Side-chain changes in a nanobody directed at Immunity protein 7

Target, Immunity protein 7 from Cyanophyceae (possibly one domain of it): MYEYHGWITLRMTPGEIDNEEALLWEVHQTIKNVLSSFNHRNRISDLKIMNGQYFLWIAGSANHASSEAKDLFDLLELISSKTPGSYGLVYILDDEAPESLSNKFQVVRIARGQVEKFQDNLLSPCIPVIEDP

Starting nanobody, numbered sequentially: QVQLQESGGGLVQPGGSLRLSCSASGSISRFNSMGWYRQALGKQRELVANIFSFGATEYIDSVKGRFTISRDNAKNMVYLQMNSLKPEDTAVYFCNAKDIDYRSGNKEYDYWGQGTQVTVSS

Structure prediction before any mutation:
Amino acid sequence: MYEYHGWITLRMTPGEIDNEEALLWEVHQTIKNVLSSFNHRNRISDLKIMNGQYFLWIAGSANHASSEAKDLFDLLELISSKTPGSYGLVYILDDEAPESLSNKFQVVRIARGQVEKFQDNLLSPCIPVIEDP
Amino acid sequence: QVQLQESGGGLVQPGGSLRLSCSASGSISRFNSMGWYRQALGKQRELVANIFSFGATEYIDSVKGRFTISRDNAKNMVYLQMNSLKPEDTAVYFCNAKDIDYRSGNKEYDYWGQGTQVTVSS
Repeated sequence: MYEYHGWITLRMTPGEIDNEEALLWEVHQTIKNVLSSFNHRNRISDLKIMNGQYFLWIAGSANHASSEAKDLFDLLELISSKTPGSYGLVYILDDEAPESLSNKFQVVRIARGQVEKFQDNLLSPCIPVIEDP
Repeated sequence: QVQLQESGGGLVQPGGSLRLSCSASGSISRFNSMGWYRQALGKQRELVANIFSFGATEYIDSVKGRFTISRDNAKNMVYLQMNSLKPEDTAVYFCNAKDIDYRSGNKEYDYWGQGTQVTVSS
């Protein structure tokens, strides 16, 4: 099982620039076209302007990480490259992860043009099964 | 070990067409993005076209509408159909493939072919 859920706020730069909105409007249309290639029945990706901000939601589910993980990370790298000011989190459950089947989310942080993976040491996606007496 | 091999380059007149192919062999069965770069004499290597693992494409402005990138993931192939060729398209064209180790720190690896010459001359 490979599942992910995330959100990203799109920004052109990590700082402030005078023409941010005009640049972001142009690039967001390119990103919407990319998302049409990314979406299929086992994925959701949607980009909307809400409360003056550009929000991208993504979610997906697959039996295995393999091609799904490659598609996800390709999308995240594209977003980080095209809109380096973007920031957000993607929470990943990979029950086939090589590290001891630890009961932890893998968390991808998008910030300052970087796509970086961490473990969530505080929150677990998996609750131990408690057998009934 | 990953090896990329280009083919399909050559000499062509302005307005002509060529189709470049790149095959990937080795331990990686499926790449993240694959693409084509070019380097003209005395210039830096520049991106021409890129295709992501999920099928989205990007092109530099000077080739939009004339060039089409495609890939066959089952065969580990990437193609560049080049139509309406111009003298300024003359360059060595390099195949590129990227692999992201999504389970071990997101390390990105770049692989390159040896290049194939495209010459557009009257």

All structures and effects on binding were computed, and are plausible estimates rather than measurements.

1. Ser33→Asn + Gly55→Phe + Arg103→Phe was predicted to make binding much weaker. In CDR3, position 103 exchanged a salt bridge with target Asp94 for packing against target Ala65 and Ala69. Binder positions 33 and 53 lost backbone hydrogen bonds to target Asp74, while Phe55, like the glycine, only grazed target Ser37. The new packing apparently could not replace the polar contacts.

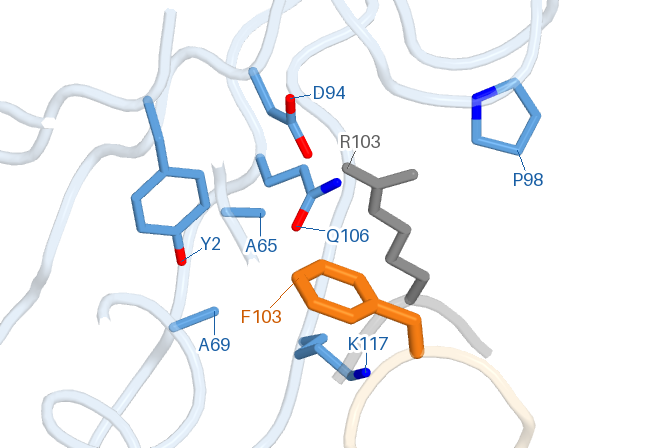
Arg103→Phe near target Ala65, Ala69 and Asp94, with the old side chain gray, the new one orange and target residues blue. The close-ups each come from a single predicted structure, whose polar contacts are dashed; a bond that most other predictions lack is treated as absent in the text.

2. In summary, Phe31→Tyr + Asp99→Gly + Asn106→Arg was a predicted setback. Arg106 gave up packing on target Phe73 to pair with target Glu77 and hydrogen-bond to the Val115 backbone. Gly99, however, lost the salt bridge to target Lys70, which the new Tyr31 scarcely reached. The losses may have outweighed the new ion pair.

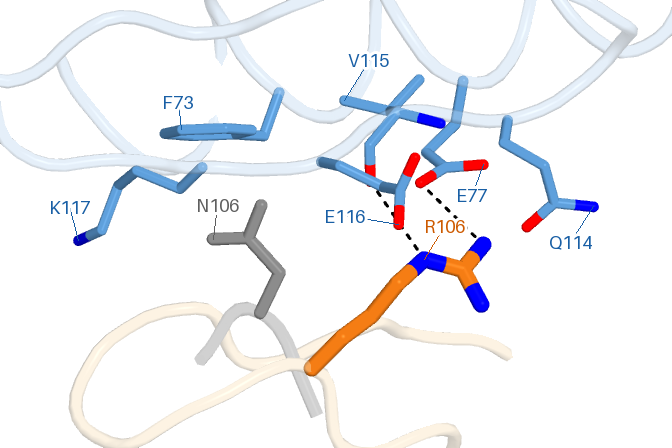
Asn106→Arg near target Phe73, Glu77 and Val115.

3. Asn106→Trp merited a look because it impaired modelled binding. The indole kept contact with target Phe73 and extended to Val115 and Lys117, but the binder's CDR1 contacts shifted: Arg30 left target Ser67, and Ser33 lost its bond to target Asp74. Despite new hydrogen bonds elsewhere, the bulk may have disturbed the overall fit.

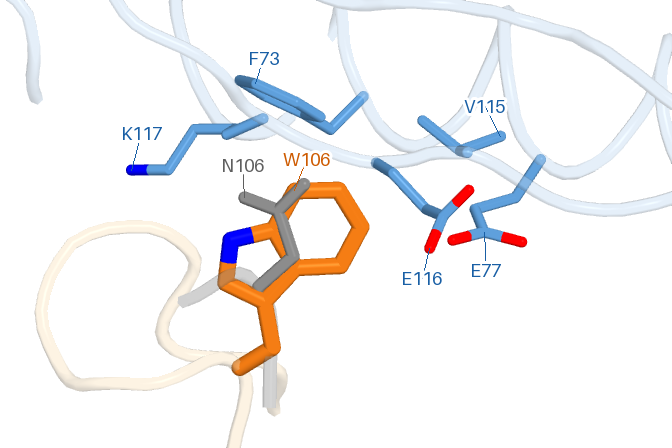
Asn106→Trp near target Phe73, Val115 and Lys117.

4. The computed consequence of Ser53→Asp was greatly weakened binding. This CDR2 serine had hydrogen-bonded to target Asp71 and Asp74, and the variant could not be reliably placed on the target. Replacing a hydroxyl donor with a carboxylate probably introduced repulsion at this acidic site.

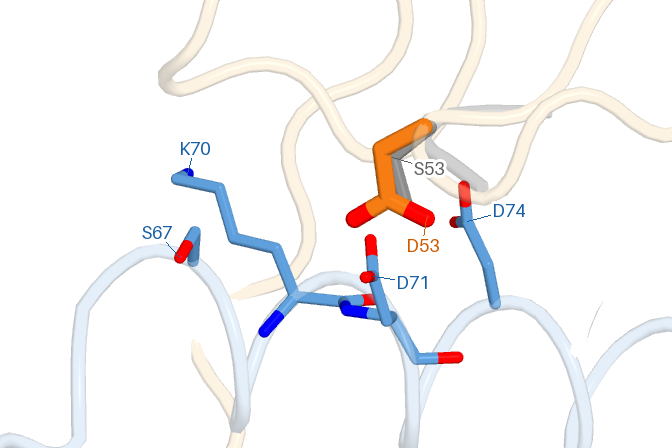
Ser53→Asp, overlaid on the parent's pose, near target Asp71 and Asp74.

5. Phe52→Leu made the nanobody bind better in the model. Both side chains lay against target Asp74 and Leu78, so the contacts did not explain the gain, although the smaller aliphatic group may have fitted more easily. This variant became the parent.

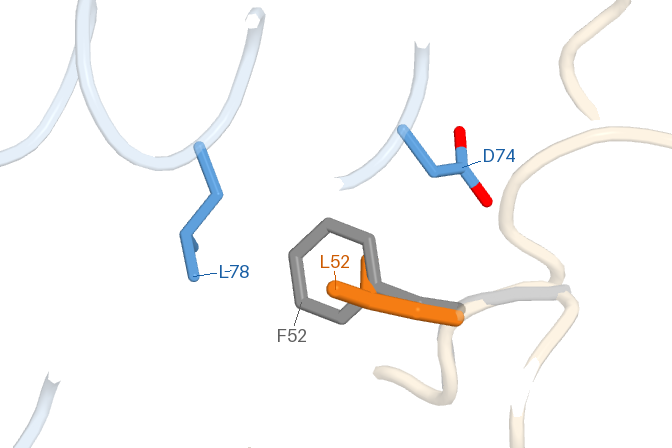
Phe52→Leu beside target Asp74 and Leu78.

6. With Leu52→Phe + Ser53→Tyr + Phe54→Leu, recognition was expected to deteriorate sharply. No dependable binding mode emerged. Besides reversing the preceding change, the variant put a large ring at the serine's hydrogen-bonding site and removed the one that had nestled against target Val34, Phe38 and Leu75. Any of these could have contributed.

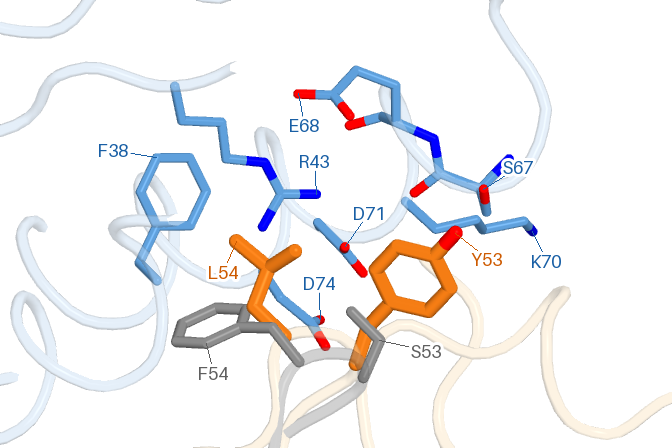
Ser53→Tyr + Phe54→Leu, overlaid on the parent's pose, near target Phe38, Asp71 and Asp74.

7. On this prediction, Ser53→Asp + Tyr102→Leu + Arg103→Tyr made binding much weaker. The geometry of the complex was uncertain. In the parent, Tyr102 had covered target Ala65, Ala69 and Phe73, and Arg103 had paired with target Asp94. Because Ser53→Asp had been so damaging alone, little could be inferred about the CDR3 changes.

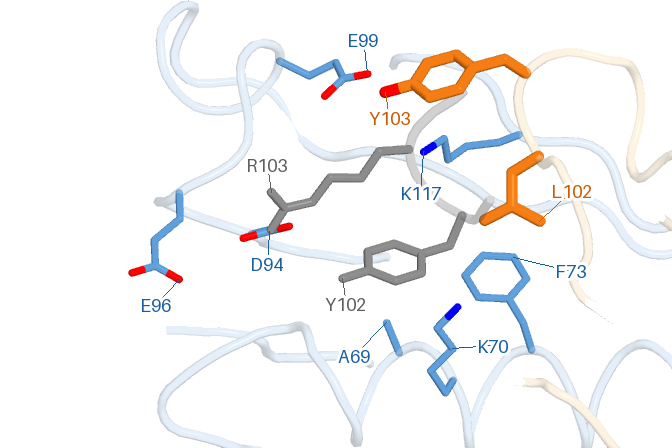
Tyr102→Leu + Arg103→Tyr, overlaid on the parent's pose, near target Ala69, Phe73 and Asp94.

8. Leu52→His amounted to a large predicted setback. Histidine still touched target Asp74 and Leu78 and added a hydrogen bond to Asp74. Binder Asn32 lost its own bond to that aspartate, and binder Arg30 separated from target Ser67 and Asp71. The imidazole may have competed with CDR1 for an already engaged partner.

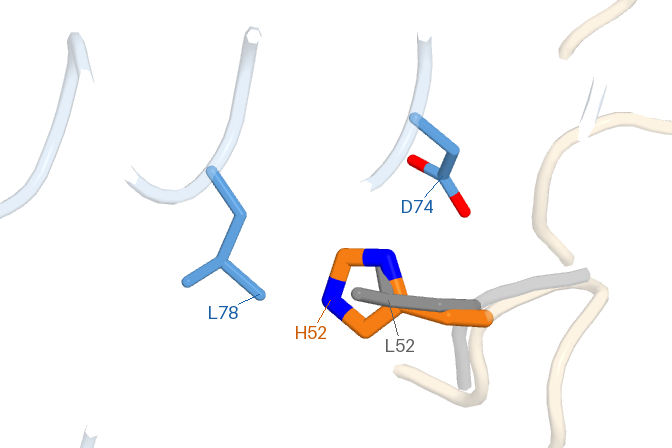
Leu52→His beside target Asp74 and Leu78.

9. Phe54→Met was notable because it severely impaired predicted binding. The phenyl ring had rested among target Val34, Ser37, Phe38, Asp71, Asp74 and Leu75, all in helices, and methionine gave no trustworthy complex. Hydrophobicity alone seemed insufficient, suggesting a need for the ring's flat, rigid shape.

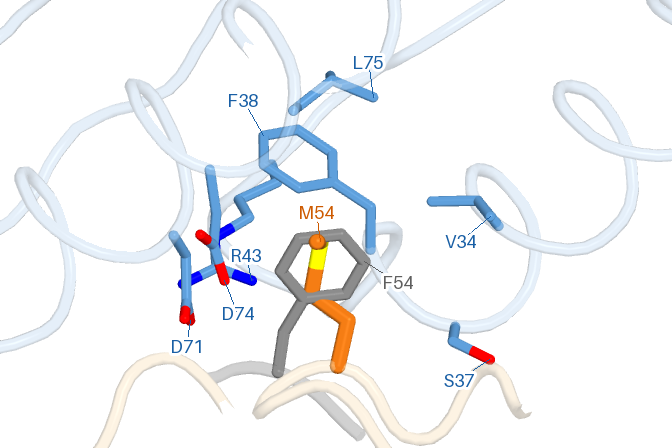
Phe54→Met among target Val34, Phe38 and Leu75.

10. The consequence of Leu52→His + Arg103→Tyr + Asn106→Leu was weakened binding in the model. His52 came with the same CDR1 losses as before. Tyr103 replaced the salt bridge to target Asp94 with a hydrogen bond and reached target Ala97 and Pro98, while Leu106 spread from target Phe73 to Val115, Glu116 and Lys117. The penalty was milder than for histidine alone, so the CDR3 changes together may have partly compensated.

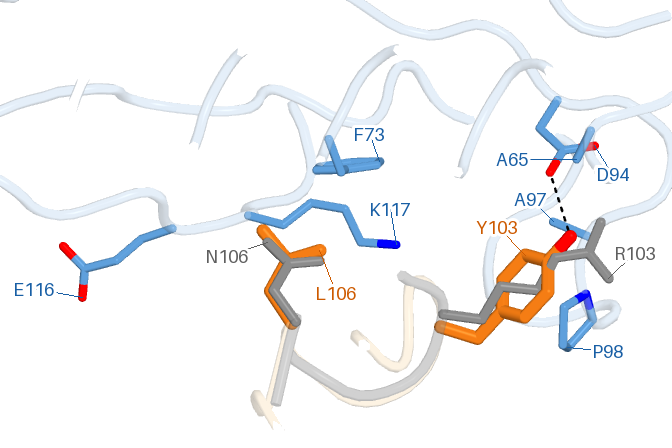
Arg103→Tyr + Asn106→Leu near target Phe73, Asp94, Pro98 and Lys117.

11. Glu108→Lys made the nanobody a better predicted binder. The CDR3 glutamate had made no persistent contact, whereas lysine lay against target Glu77 and formed a salt bridge with it. Charge complementarity probably explained the gain, and the change joined Leu52 in the parent.

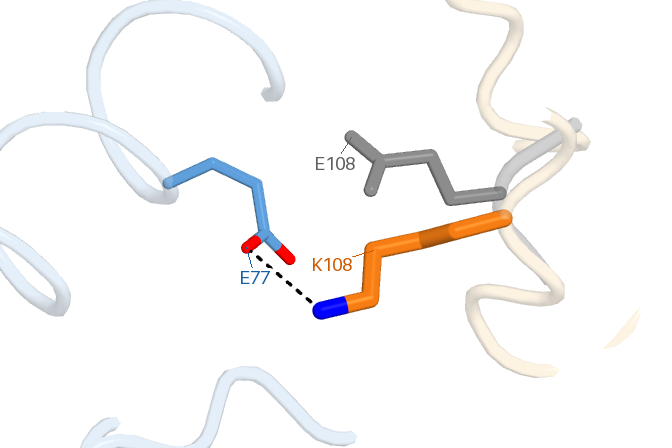
Glu108→Lys beside target Glu77.

12. With Tyr102→Asp, recognition was expected to continue essentially unaltered. Aspartate lost the ring's packing on target Ala65, Ala69 and Lys70 and approached the like-charged target Asp94. It retained contact with target Phe73 and a backbone hydrogen bond to target Lys117. New contacts from binder Asn32 and Ser53 to target Lys70 may have offset the losses. The parent kept tyrosine.

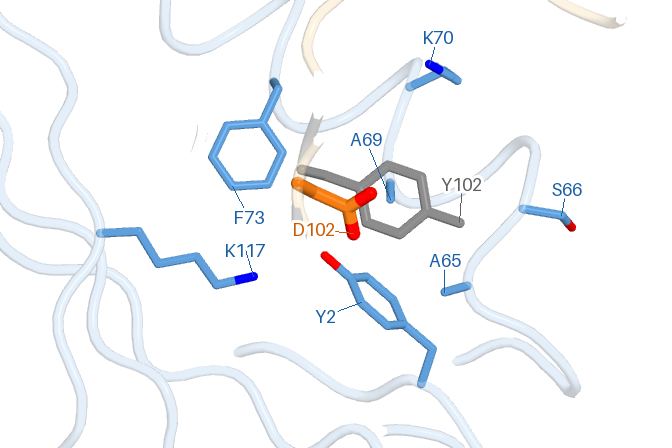
Tyr102→Asp near target Ala69, Phe73 and Lys117.

13. Arg30→Lys was predicted to make binding little different. Lysine preserved this CDR1 position's salt bridge with target Asp71 and its packing on target Ser67, adding a hydrogen bond to the latter. Either cation seemed adequate, and arginine was retained.

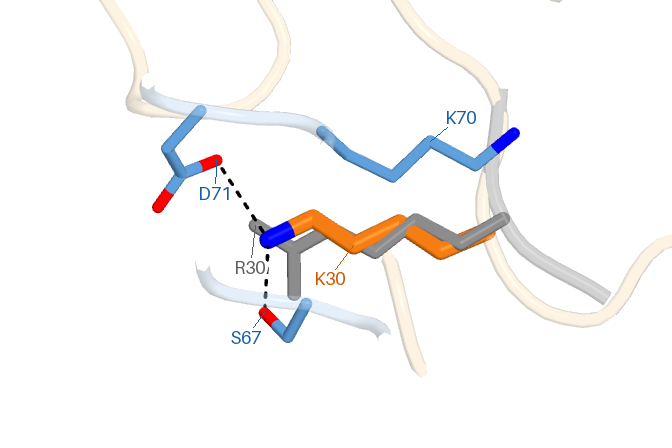
Arg30→Lys near target Ser67 and Asp71.

14. In brief, Phe54→Val was a major computed setback. The nanobody no longer had a well-defined position on the target. The short, branched side chain presumably could not fill the space by target Val34, Phe38 and Leu75 and, like methionine, lacked an aromatic face.

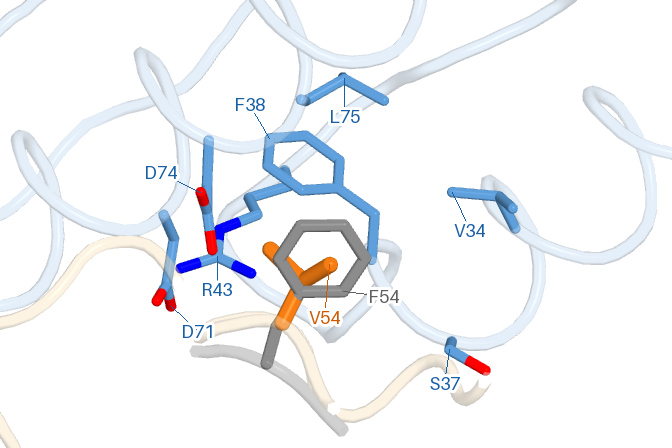
Phe54→Val, overlaid on the parent's pose, among target Val34, Phe38 and Leu75.

15. Ala56→Trp + Ile100→Glu + Tyr102→Trp merited a look because it improved modelled binding. Trp56 added target Asn33 to the existing Val34 contact. Glu100 stayed against target Phe73 and formed a salt bridge with target Lys117, despite the like charge of nearby Glu77. Trp102 covered target Ala65, Ala69, Phe73 and Asp94, and the backbone bond it lost to target Lys117 was replaced by one from binder Gly105. Broader packing and the ion pair may both have helped, but no change was isolated. All were carried forward.

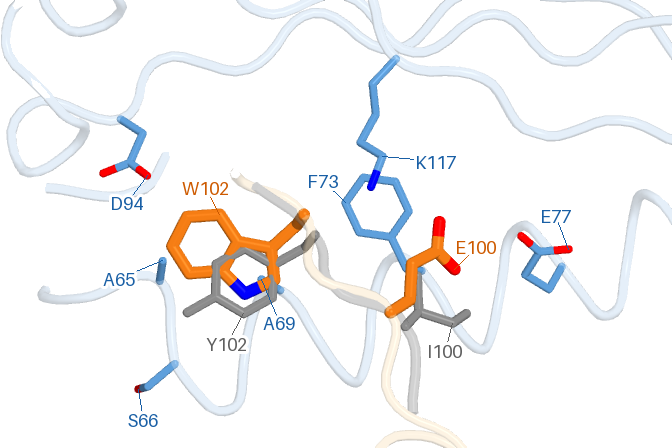
Ile100→Glu + Tyr102→Trp near target Phe73, Glu77, Asp94 and Lys117.

16. The predicted consequence of Ser53→Pro + Phe54→Leu + Asp99→Thr was greatly weakened binding. No reliable arrangement was found. Proline lacked the serine's hydroxyl and backbone NH for bonding to the target's aspartates, leucine lacked the ring, and threonine could not keep the salt bridge to target Lys70. These likely costs could not be separated.

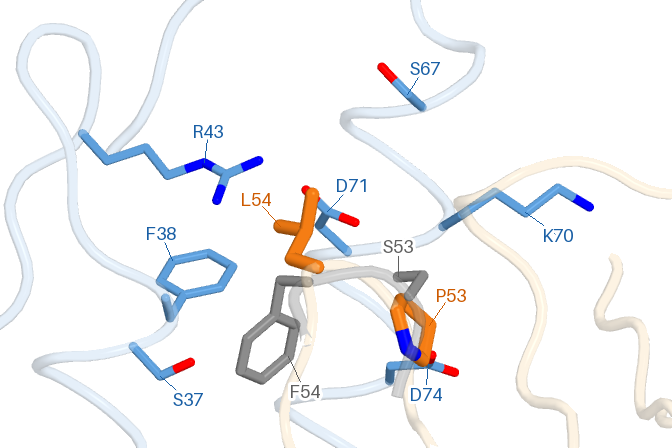
Ser53→Pro + Phe54→Leu, overlaid on the parent's pose, near target Phe38, Lys70, Asp71 and Asp74.

The best design was variant 15, carrying Phe52→Leu + Ala56→Trp + Ile100→Glu + Tyr102→Trp + Glu108→Lys. Its interface was modelled with confidence, and its predicted binding was far better than that of the starting nanobody.

Final sequence: QVQLQESGGGLVQPGGSLRLSCSASGSISRFNSMGWYRQALGKQRELVANILSFGWTEYIDSVKGRFTISRDNAKNMVYLQMNSLKPEDTAVYFCNAKDEDWRSGNKKYDYWGQGTQVTVSS

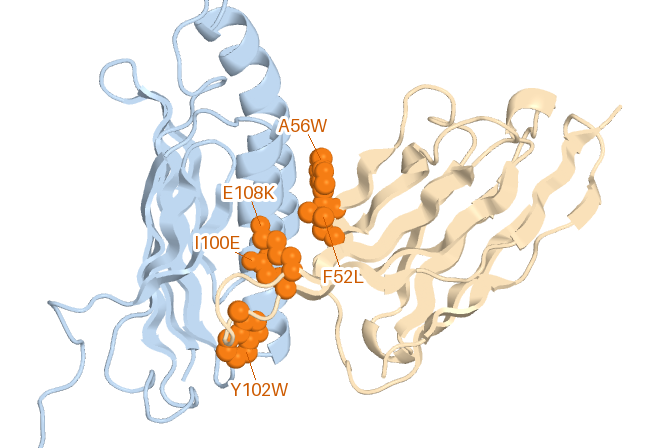
The final complex, with the target pale blue, the binder pale orange and side chains that differ from the start as orange spheres.

The predictions favored a closely fitted CDR2 on the binder: leucine at 52 against target Leu78, a small hydroxyl donor at 53 for target Asp71 and Asp74, and phenylalanine at 54 among target Val34, Phe38 and Leu75. Around this core, the preferred design matched charges, pairing binder Arg30 (or lysine), Arg103 and Lys108 with target Asp71, Asp94 and Glu77, and binder Glu58, Asp99 and Glu100 with target Lys82, Lys70 and Lys117. Of these, only Lys108 had its benefit isolated. Tryptophans at binder positions 56 and 102 were favored jointly with Glu100, although 102 also tolerated aspartate.

The predictions argued against giving the binder histidine at 52, an acid at 53, an aliphatic replacement at 54 or tryptophan at 106. Added contacts tended not to pay when CDR1 lost its hydrogen bonds to target Asp74.